Substitutions in a nanobody designed against the toxin RelE

The target was the addiction module toxin RelE from an Alphaproteobacteria bacterium: MFTVVENPYFIKKASKILTDEQRIELIDFISVNYNRGDTISGSGGVKKLRFAHQTGKGKSGASRVIYLVLDQKGCVHLIDIFEKNTKENLSDADKNAMKKLTEILKK

The starting binder was a nanobody of 117 residues: QVQLQESGGGLVQPGGSLRLSCAASGSTFSIVQMGWYRQAPGKQRELVAAIQDDGSTDYADSVKGRFTISRDNAKNTVYLQMNSLKPEDTAVYYCTAVTGDDYRLYWGQGTQVTVSS

The predicted pose of the binder on its target:
């Protein structure tokens, strides 16, 4: 079971989408399901995973969670979250920013 | 809709053992993970143990060496063997299942485990 660390940007985004109870559910879910996400090409190993929840503060019952697994540290960093229906796509600049973040977190 | 039915809870003396069972029904998708969470009065819910469809397991540090999770994939049933029980293990234990289509987490109604002399 991995320790889950919420990055500040994730906290800001999640507060608009999930209730506090749903956020705790997500943290517990990721702590044992971190291997099920798909790796985002060009991101330095960042993963995405769909998390199905009841409609919370947002408009959708599902979210895409963006995270990095640090196997050597036994932890997972929650980086970002998007509602399913918001068609937010990761740009090349977003992926490059993720890659730089992964270099910092892996140290 | 996945439905989860726990059984095996109850009152037990410190040092005793219980075996929890939970059967999942109603799923049209494969169940890729089953697990157990617990919540004591006034405390935050915590993950106790999880088992994947490939048989790999995870345990909370507080239960390692005392609790064993297992599953029967053909029956979609998960078990938690709880040995060397302590008063600190007193909680409502919730069965969980994750489906492979969208990784939705389903919860049982919970079963009470009380460890008291």
């Amino acid at each position: 079971m991995f320790t889950v660390v919420e990055n500040p940007y994730f906290i800001k985004k999640a507060s608009k989408i999930l209730t506090d109870e749903q956020r705790i559910e997500l943290i517990d879910f990721i702590s044992v399901n971190y291997n099920r996400g798909d790796t985002i090409s060009g991101s330095g190993g960042v993963k995405k995973l769909r998390f199905a929840h009841q409609t919370g503060k947002g408009k959708s019952g599902a979210s895409r969670v963006i995270y990095l697994v640090l196997d050597q540290k036994g932890c997972v960093h929650l980086i970002d979250i998007f509602e399913k229906n918001t068609k937010e796509n990761l740009s090349d600049a977003d992926k490059n920013a993720m890659k730089k973040l992964t270099e910092i977190l892996k140290k | 809709q996945v439905q989860l039915q726990e059984s095996g809870g109850g009152l037990v003396q410190p040092g005793g053992s219980l075996r929890l069972s939970c059967a999942a029904s109603g799923s049209t998708f494969s169940i890729v993970q089953m697990g157990w969470y617990r919540q004591a009065p006034g405390k935050q819910r915590e993950l106790v143990a999880a088992i994947q469809d490939d048989g790999s397991t995870d345990y909370a540090d507080s239960v390692k060496g005392r609790f064993t999770i297992s599953r029967d994939n053909a029956k979609n049933t998960v078990y938690l063997q709880m040995n060397s029980l302590k008063p600190e293990d007193t909680a409502v234990y919730y069965c969980t299942a994750v489906t492979g289509d969208d990784y939705r987490l389903y919860w049982g109604q919970g079963t009470q485990v009380t460890v008291s002399s």

Let's begin with the site, numbering each chain sequentially rather than by an antibody scheme. On the target, helices supplied E25, D28, F29, V32 and N33, strands supplied L49, R50, F51 and A52, and loops supplied M1, R36 and Q54. The nanobody met this surface with all three CDR loops and part of its framework. Every structure and every effect on binding here was computed by a predictive model, and none was measured. Each design was built on the best one so far, which we'll call the template, and compared with it.

We start in CDR2 with D53G, which, from what the model said, likely diminished binding a great deal. In the template, the binder's D53 formed a salt bridge with the target's R36. Glycine has no side chain to offer that arginine, and it also loosens the backbone. The model could no longer place the binder reliably, so the lost charge pair is only a plausible cause.

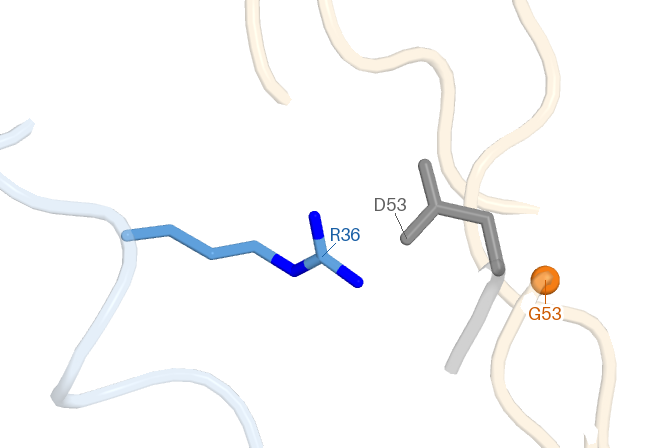
D53G beside the target's R36, with the old side chain in gray, the new residue in orange and the target in blue, as in all the close-ups. Only one of the repeated predictions is pictured each time, with dashes for its possible hydrogen bonds; the discussion ignores those that don't recur across predictions.

V32Y, in the binder's CDR1, was predicted to weaken binding to the target severely. The valine had rested against the target's R36 while its backbone hydrogen-bonded to the same residue. A tyrosine ring needs much more room and may have crowded that arrangement, although the variant's position was too uncertain to tell.

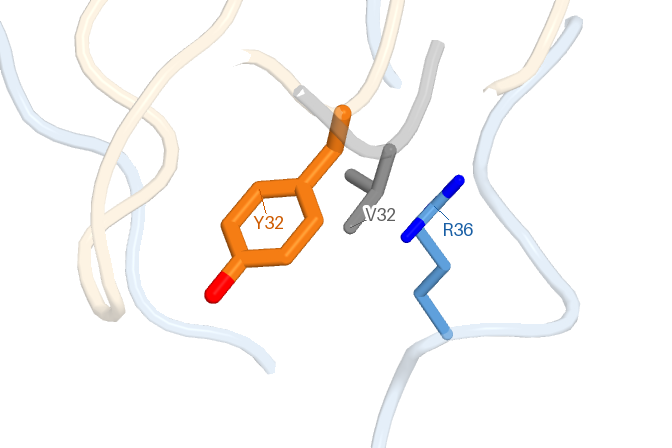
The binder's V32Y substitution, shown with the target's R36.

The D53W variant's affinity for the target was estimated to be far lower than the template's, and again no dependable complex emerged. Tryptophan can stack against an arginine, but it cannot form a salt bridge with the target's R36. With the smallest and largest residues both faring badly here, the simplest inference was that aspartate's negative charge mattered.

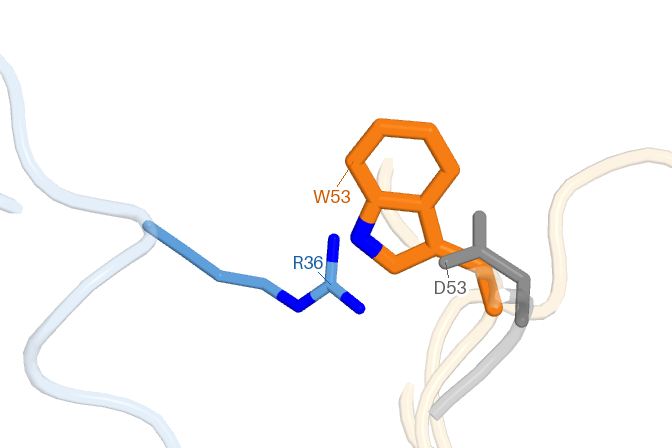
D53W laid onto the earlier design's pose, with the target's R36.

When we put Y103R into the binder's CDR3, predicted affinity fell steeply. The tyrosine had nestled among the target's F29, R36 and L49. Arginine would bring a positive charge into partly hydrophobic surroundings, right beside another arginine. That seems a poor match, though the model gave no trustworthy arrangement to inspect.

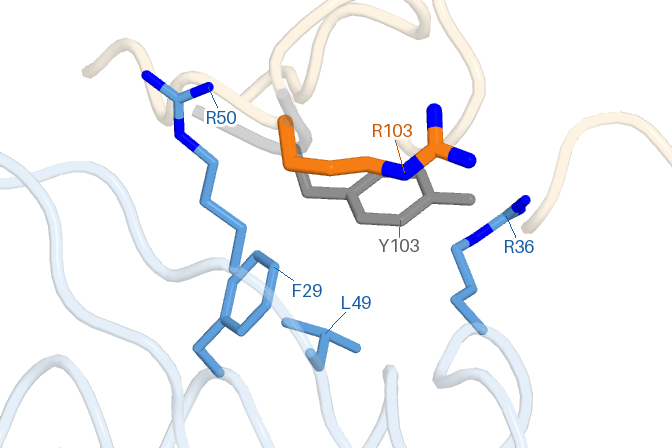
Y103R superimposed on the earlier design's pose, among the target's F29, R36, L49 and R50.

Q33L, back in CDR1, greatly weakened modelled binding. The binder's glutamine had hydrogen-bonded to the target's N33, one amide to another. Leucine is of similar size but cannot make that bond, so it may have left the asparagine without a partner. The binder's placement became uncertain, and the starting design remained the template.

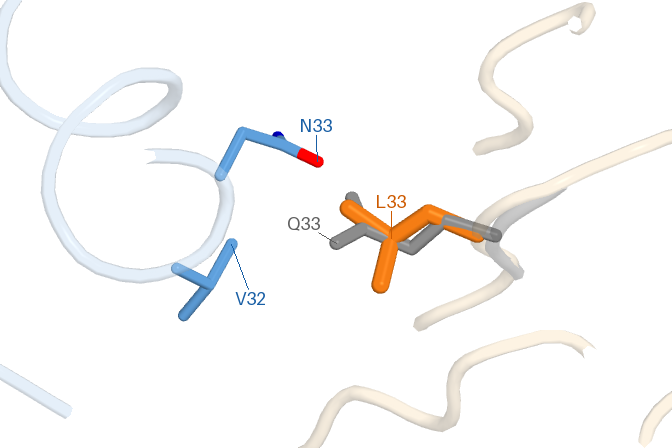
Q33L overlaid on the earlier design's pose, near the target's V32 and N33.

According to the model, D102P in CDR3 likely enhanced binding by a wide margin. The aspartate had lain against the target's R50, and the proline touched both R50 and A52. Now look at its neighbors in the binder: D101 gained a salt bridge with R50, and Y103 gained backbone-to-backbone hydrogen bonds with R50 and A52. Proline restricts the backbone, so it may have held the loop in a shape that could pair with the target's strand. This design became the template.

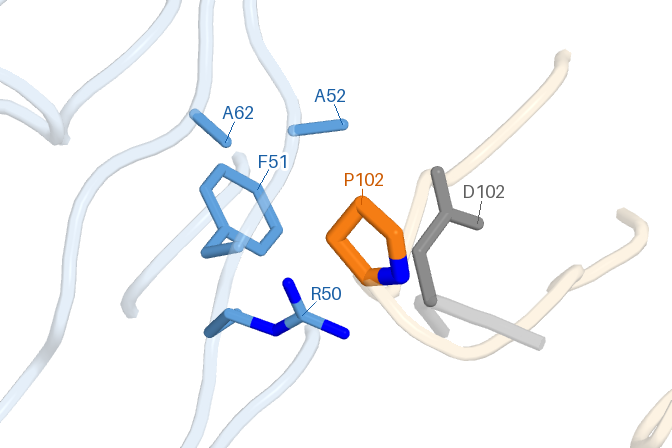
D102P with the target's R50, F51, A52 and A62.

Y103R, now made alongside that proline, was computed to weaken binding drastically. In this template the binder's tyrosine both sat against the target's F29, R36 and L49 and paired with its strand. Arginine could in principle make the same backbone bonds, yet the model again failed to settle on a complex. That pointed to the side chain as the problem.

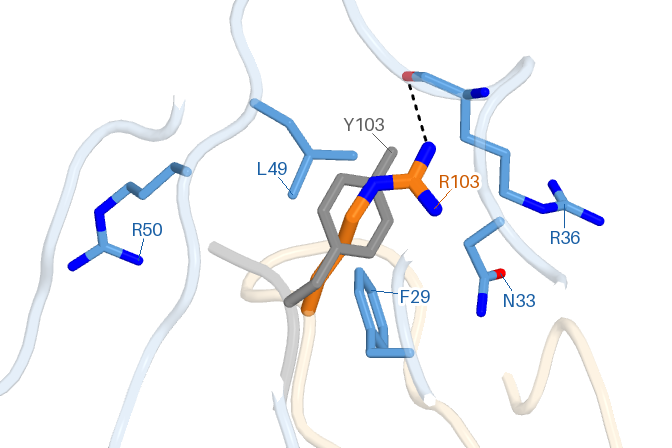
Y103R surrounded by the target's F29, N33, R36, L49 and R50.

The affinity of the Q52K variant was estimated to be higher than the template's. In this template, the CDR2 glutamine had hydrogen-bonded to the target's R36. The lysine instead bonded to the backbone of the target's V32 and lay against that valine. Its ammonium group suits a backbone carbonyl and its long carbon chain suits a hydrophobic neighbor, which may explain why the trade paid off. Q52K joined D102P in the template.

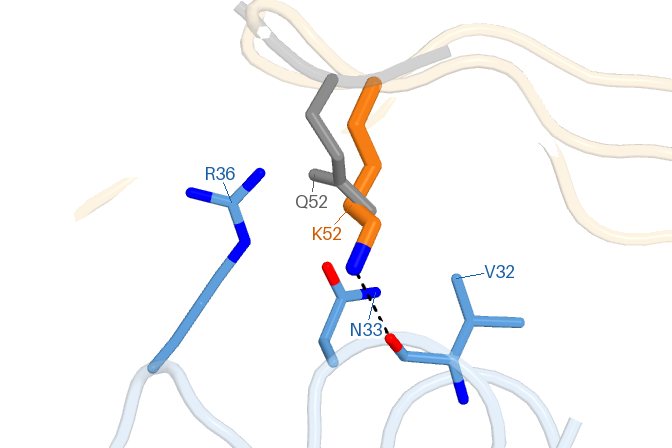
Q52K near the target's V32, N33 and R36.

With Y103N in the binder, predicted affinity dropped sharply. The asparagine still touched the target's F29 and L49, reached F51, and hydrogen-bonded to R36 and to the backbones of R50 and A52. Elsewhere, however, the binder's V32 lost its backbone bond to R36, D53 lost its salt bridge, and D58 came away from the target's V32. Together with the arginine results, this suggested that the aromatic ring filled a space and helped position R36 for the other loops.

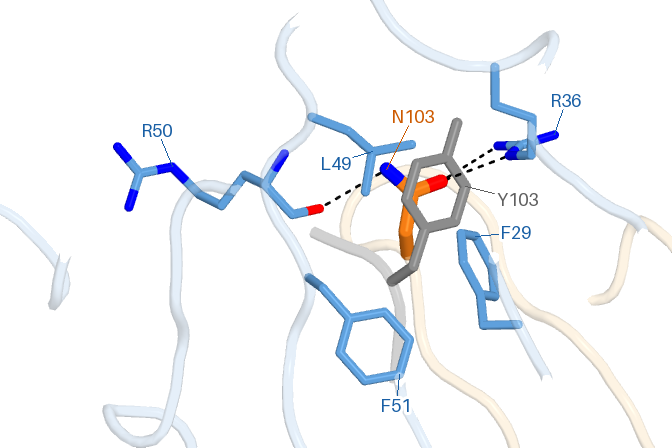
Y103N among the target's F29, R36, L49, R50 and F51.

L105Y, further along CDR3, improved predicted binding. The leucine had touched only the target's E25, whereas the tyrosine kept that contact and extended to F29 and F51. A broad aromatic ring is a natural partner for phenylalanines, and covering them probably accounted for the gain. The template now carried D102P+Q52K+L105Y.

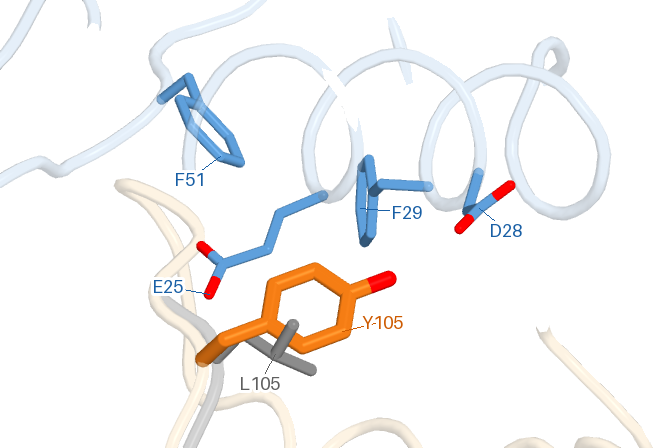
L105Y with the target's E25, D28, F29 and F51.

Going by the model, R104K likely had no real effect on binding. The binder's arginine had leaned on the target's A52, and the lysine did the same. Both are long and positively charged, and this contact apparently needed nothing specific to arginine. The template kept R104.

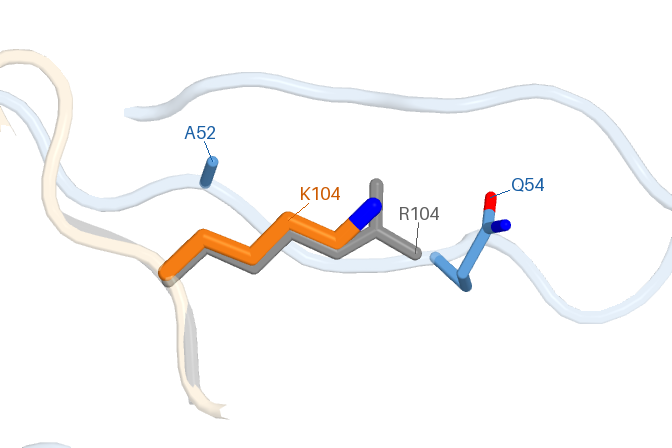
R104K beside the target's A52 and Q54.

P102Y was predicted to weaken binding to the target. The tyrosine kept the proline's contacts with the target's R50 and A52 and added A62 and K84, while the binder's L47 picked up the target's M1. But the binder's D101 lost its salt bridge with R50. Touching more of the target evidently wasn't enough, perhaps because the loop had lost proline's constraint.

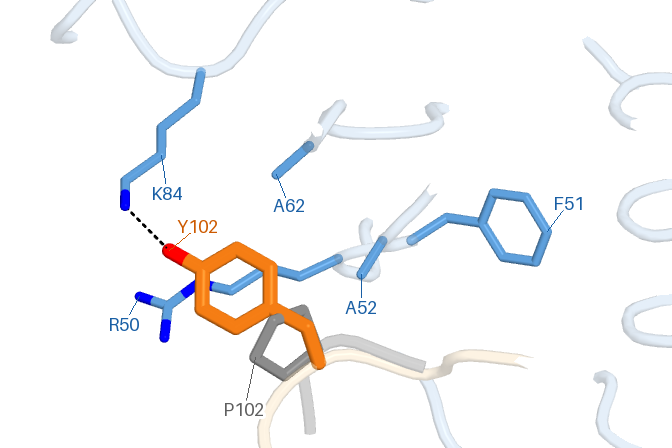
P102Y with the target's R50, F51, A52, A62 and K84.

For D101T, affinity was estimated to be close to the template's. The binder's aspartate had formed a salt bridge with the target's R50, which the neutral threonine only grazed, and the binder's P102 gained a contact with the target's A62. So this salt bridge seemed dispensable, or easily offset, and its loss alone probably didn't explain P102Y. The template kept D101.

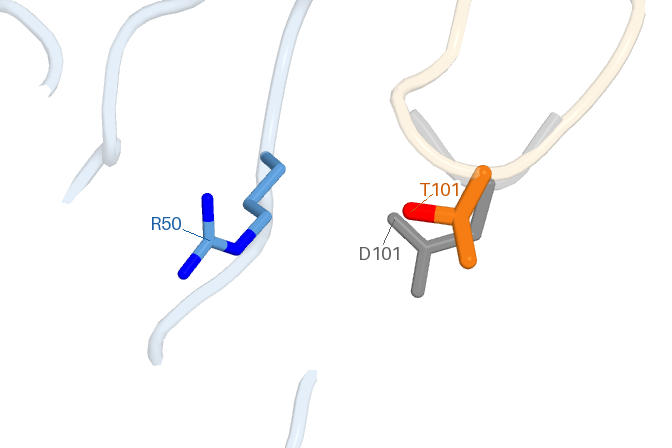
D101T next to the target's R50.

Putting Y105R into the binder made predicted affinity fall a long way. You might expect arginine to suit the target's acidic E25 and D28, but it made no salt bridge. It gave up the tyrosine's contacts with E25 and F51 and scarcely reached F29. In the binder's framework, L47 lost touch with D28 and W107 lost a hydrogen bond to E25. As the comparison with leucine had suggested, this spot seemed to favor an aromatic surface.

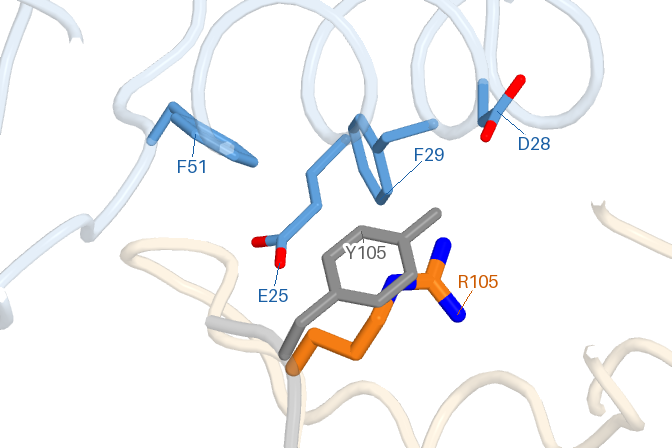
Y105R with the target's E25, D28, F29 and F51.

P102L markedly weakened modelled binding. Like proline, the leucine touched the target's R50 and A52. It also made a backbone bond with A52, and the binder's L47 gained contact with the target's M1. However, the binder's Y103 lost its backbone bond with R50, D101 lost its salt bridge, and V32 lost its backbone bond to the target's R36. Hydrophobic character alone apparently could not stand in for proline's ring.

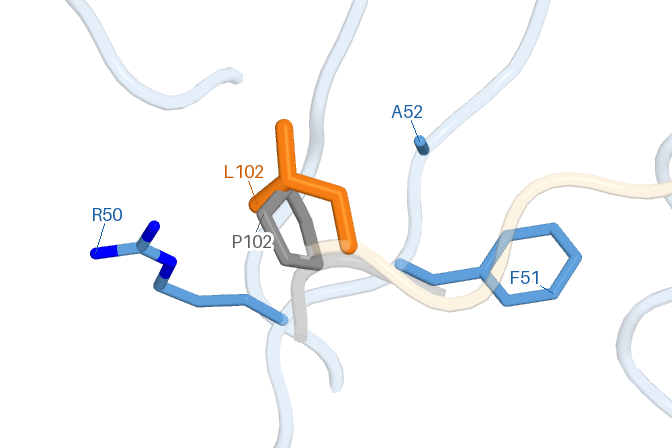
P102L against the target's R50, F51 and A52.

From what the model said, P102D, a return to the original residue, likely diminished binding. The aspartate touched the target's A52 and bonded to its backbone, but lost contact with R50. The binder's V32, D101 and Y103 gave up the same bonds as with leucine, and the contacts don't explain why leucine fared worse. Aromatic, aliphatic and acidic residues had all fallen short of proline, which supported a role in shaping the loop.

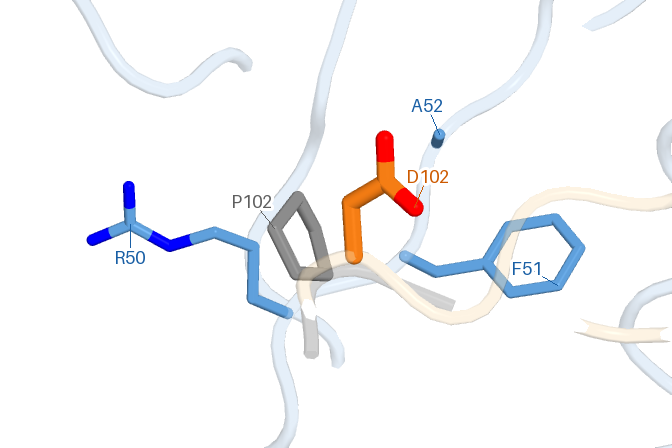
P102D alongside the target's R50, F51 and A52.

The best design overall was therefore Q52K+D102P+L105Y. It was predicted to bind far better than the starting nanobody, and the model was confident of its interface.

Its sequence was: QVQLQESGGGLVQPGGSLRLSCAASGSTFSIVQMGWYRQAPGKQRELVAAIKDDGSTDYADSVKGRFTISRDNAKNTVYLQMNSLKPEDTAVYYCTAVTGDPYRYYWGQGTQVTVSS

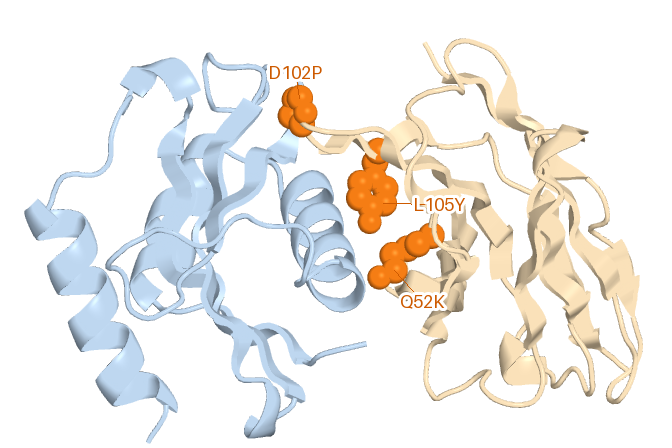
The whole final complex, with the target in pale blue, the binder in pale orange and the side chains that differ from the start as orange spheres.

So what does this target want from a binder? In CDR3, the predictions favored proline at 102, where the loop met the target's strand at R50 and A52. They also favored tyrosine at 103, against the target's F29, R36 and L49, and at 105, against E25, F29 and F51. Around the target's R36, they favored a compact valine at binder position 32 and an acidic aspartate at 53. Glutamine at 33 served the target's N33, and lysine at 52 served the target's V32. Binder positions 101 and 104 accepted threonine and lysine, respectively, with little change. The framework's Y37, L47 and W107, along with D58 and V98, also made contact but were never varied.

The predictions argued against replacing the proline, putting charged or small polar residues in place of the CDR3 tyrosines, adding a bulky ring at binder position 32, or removing the polar groups at 33 and 53. Extra local contacts did not rescue a design when the substitution disturbed the interface around it.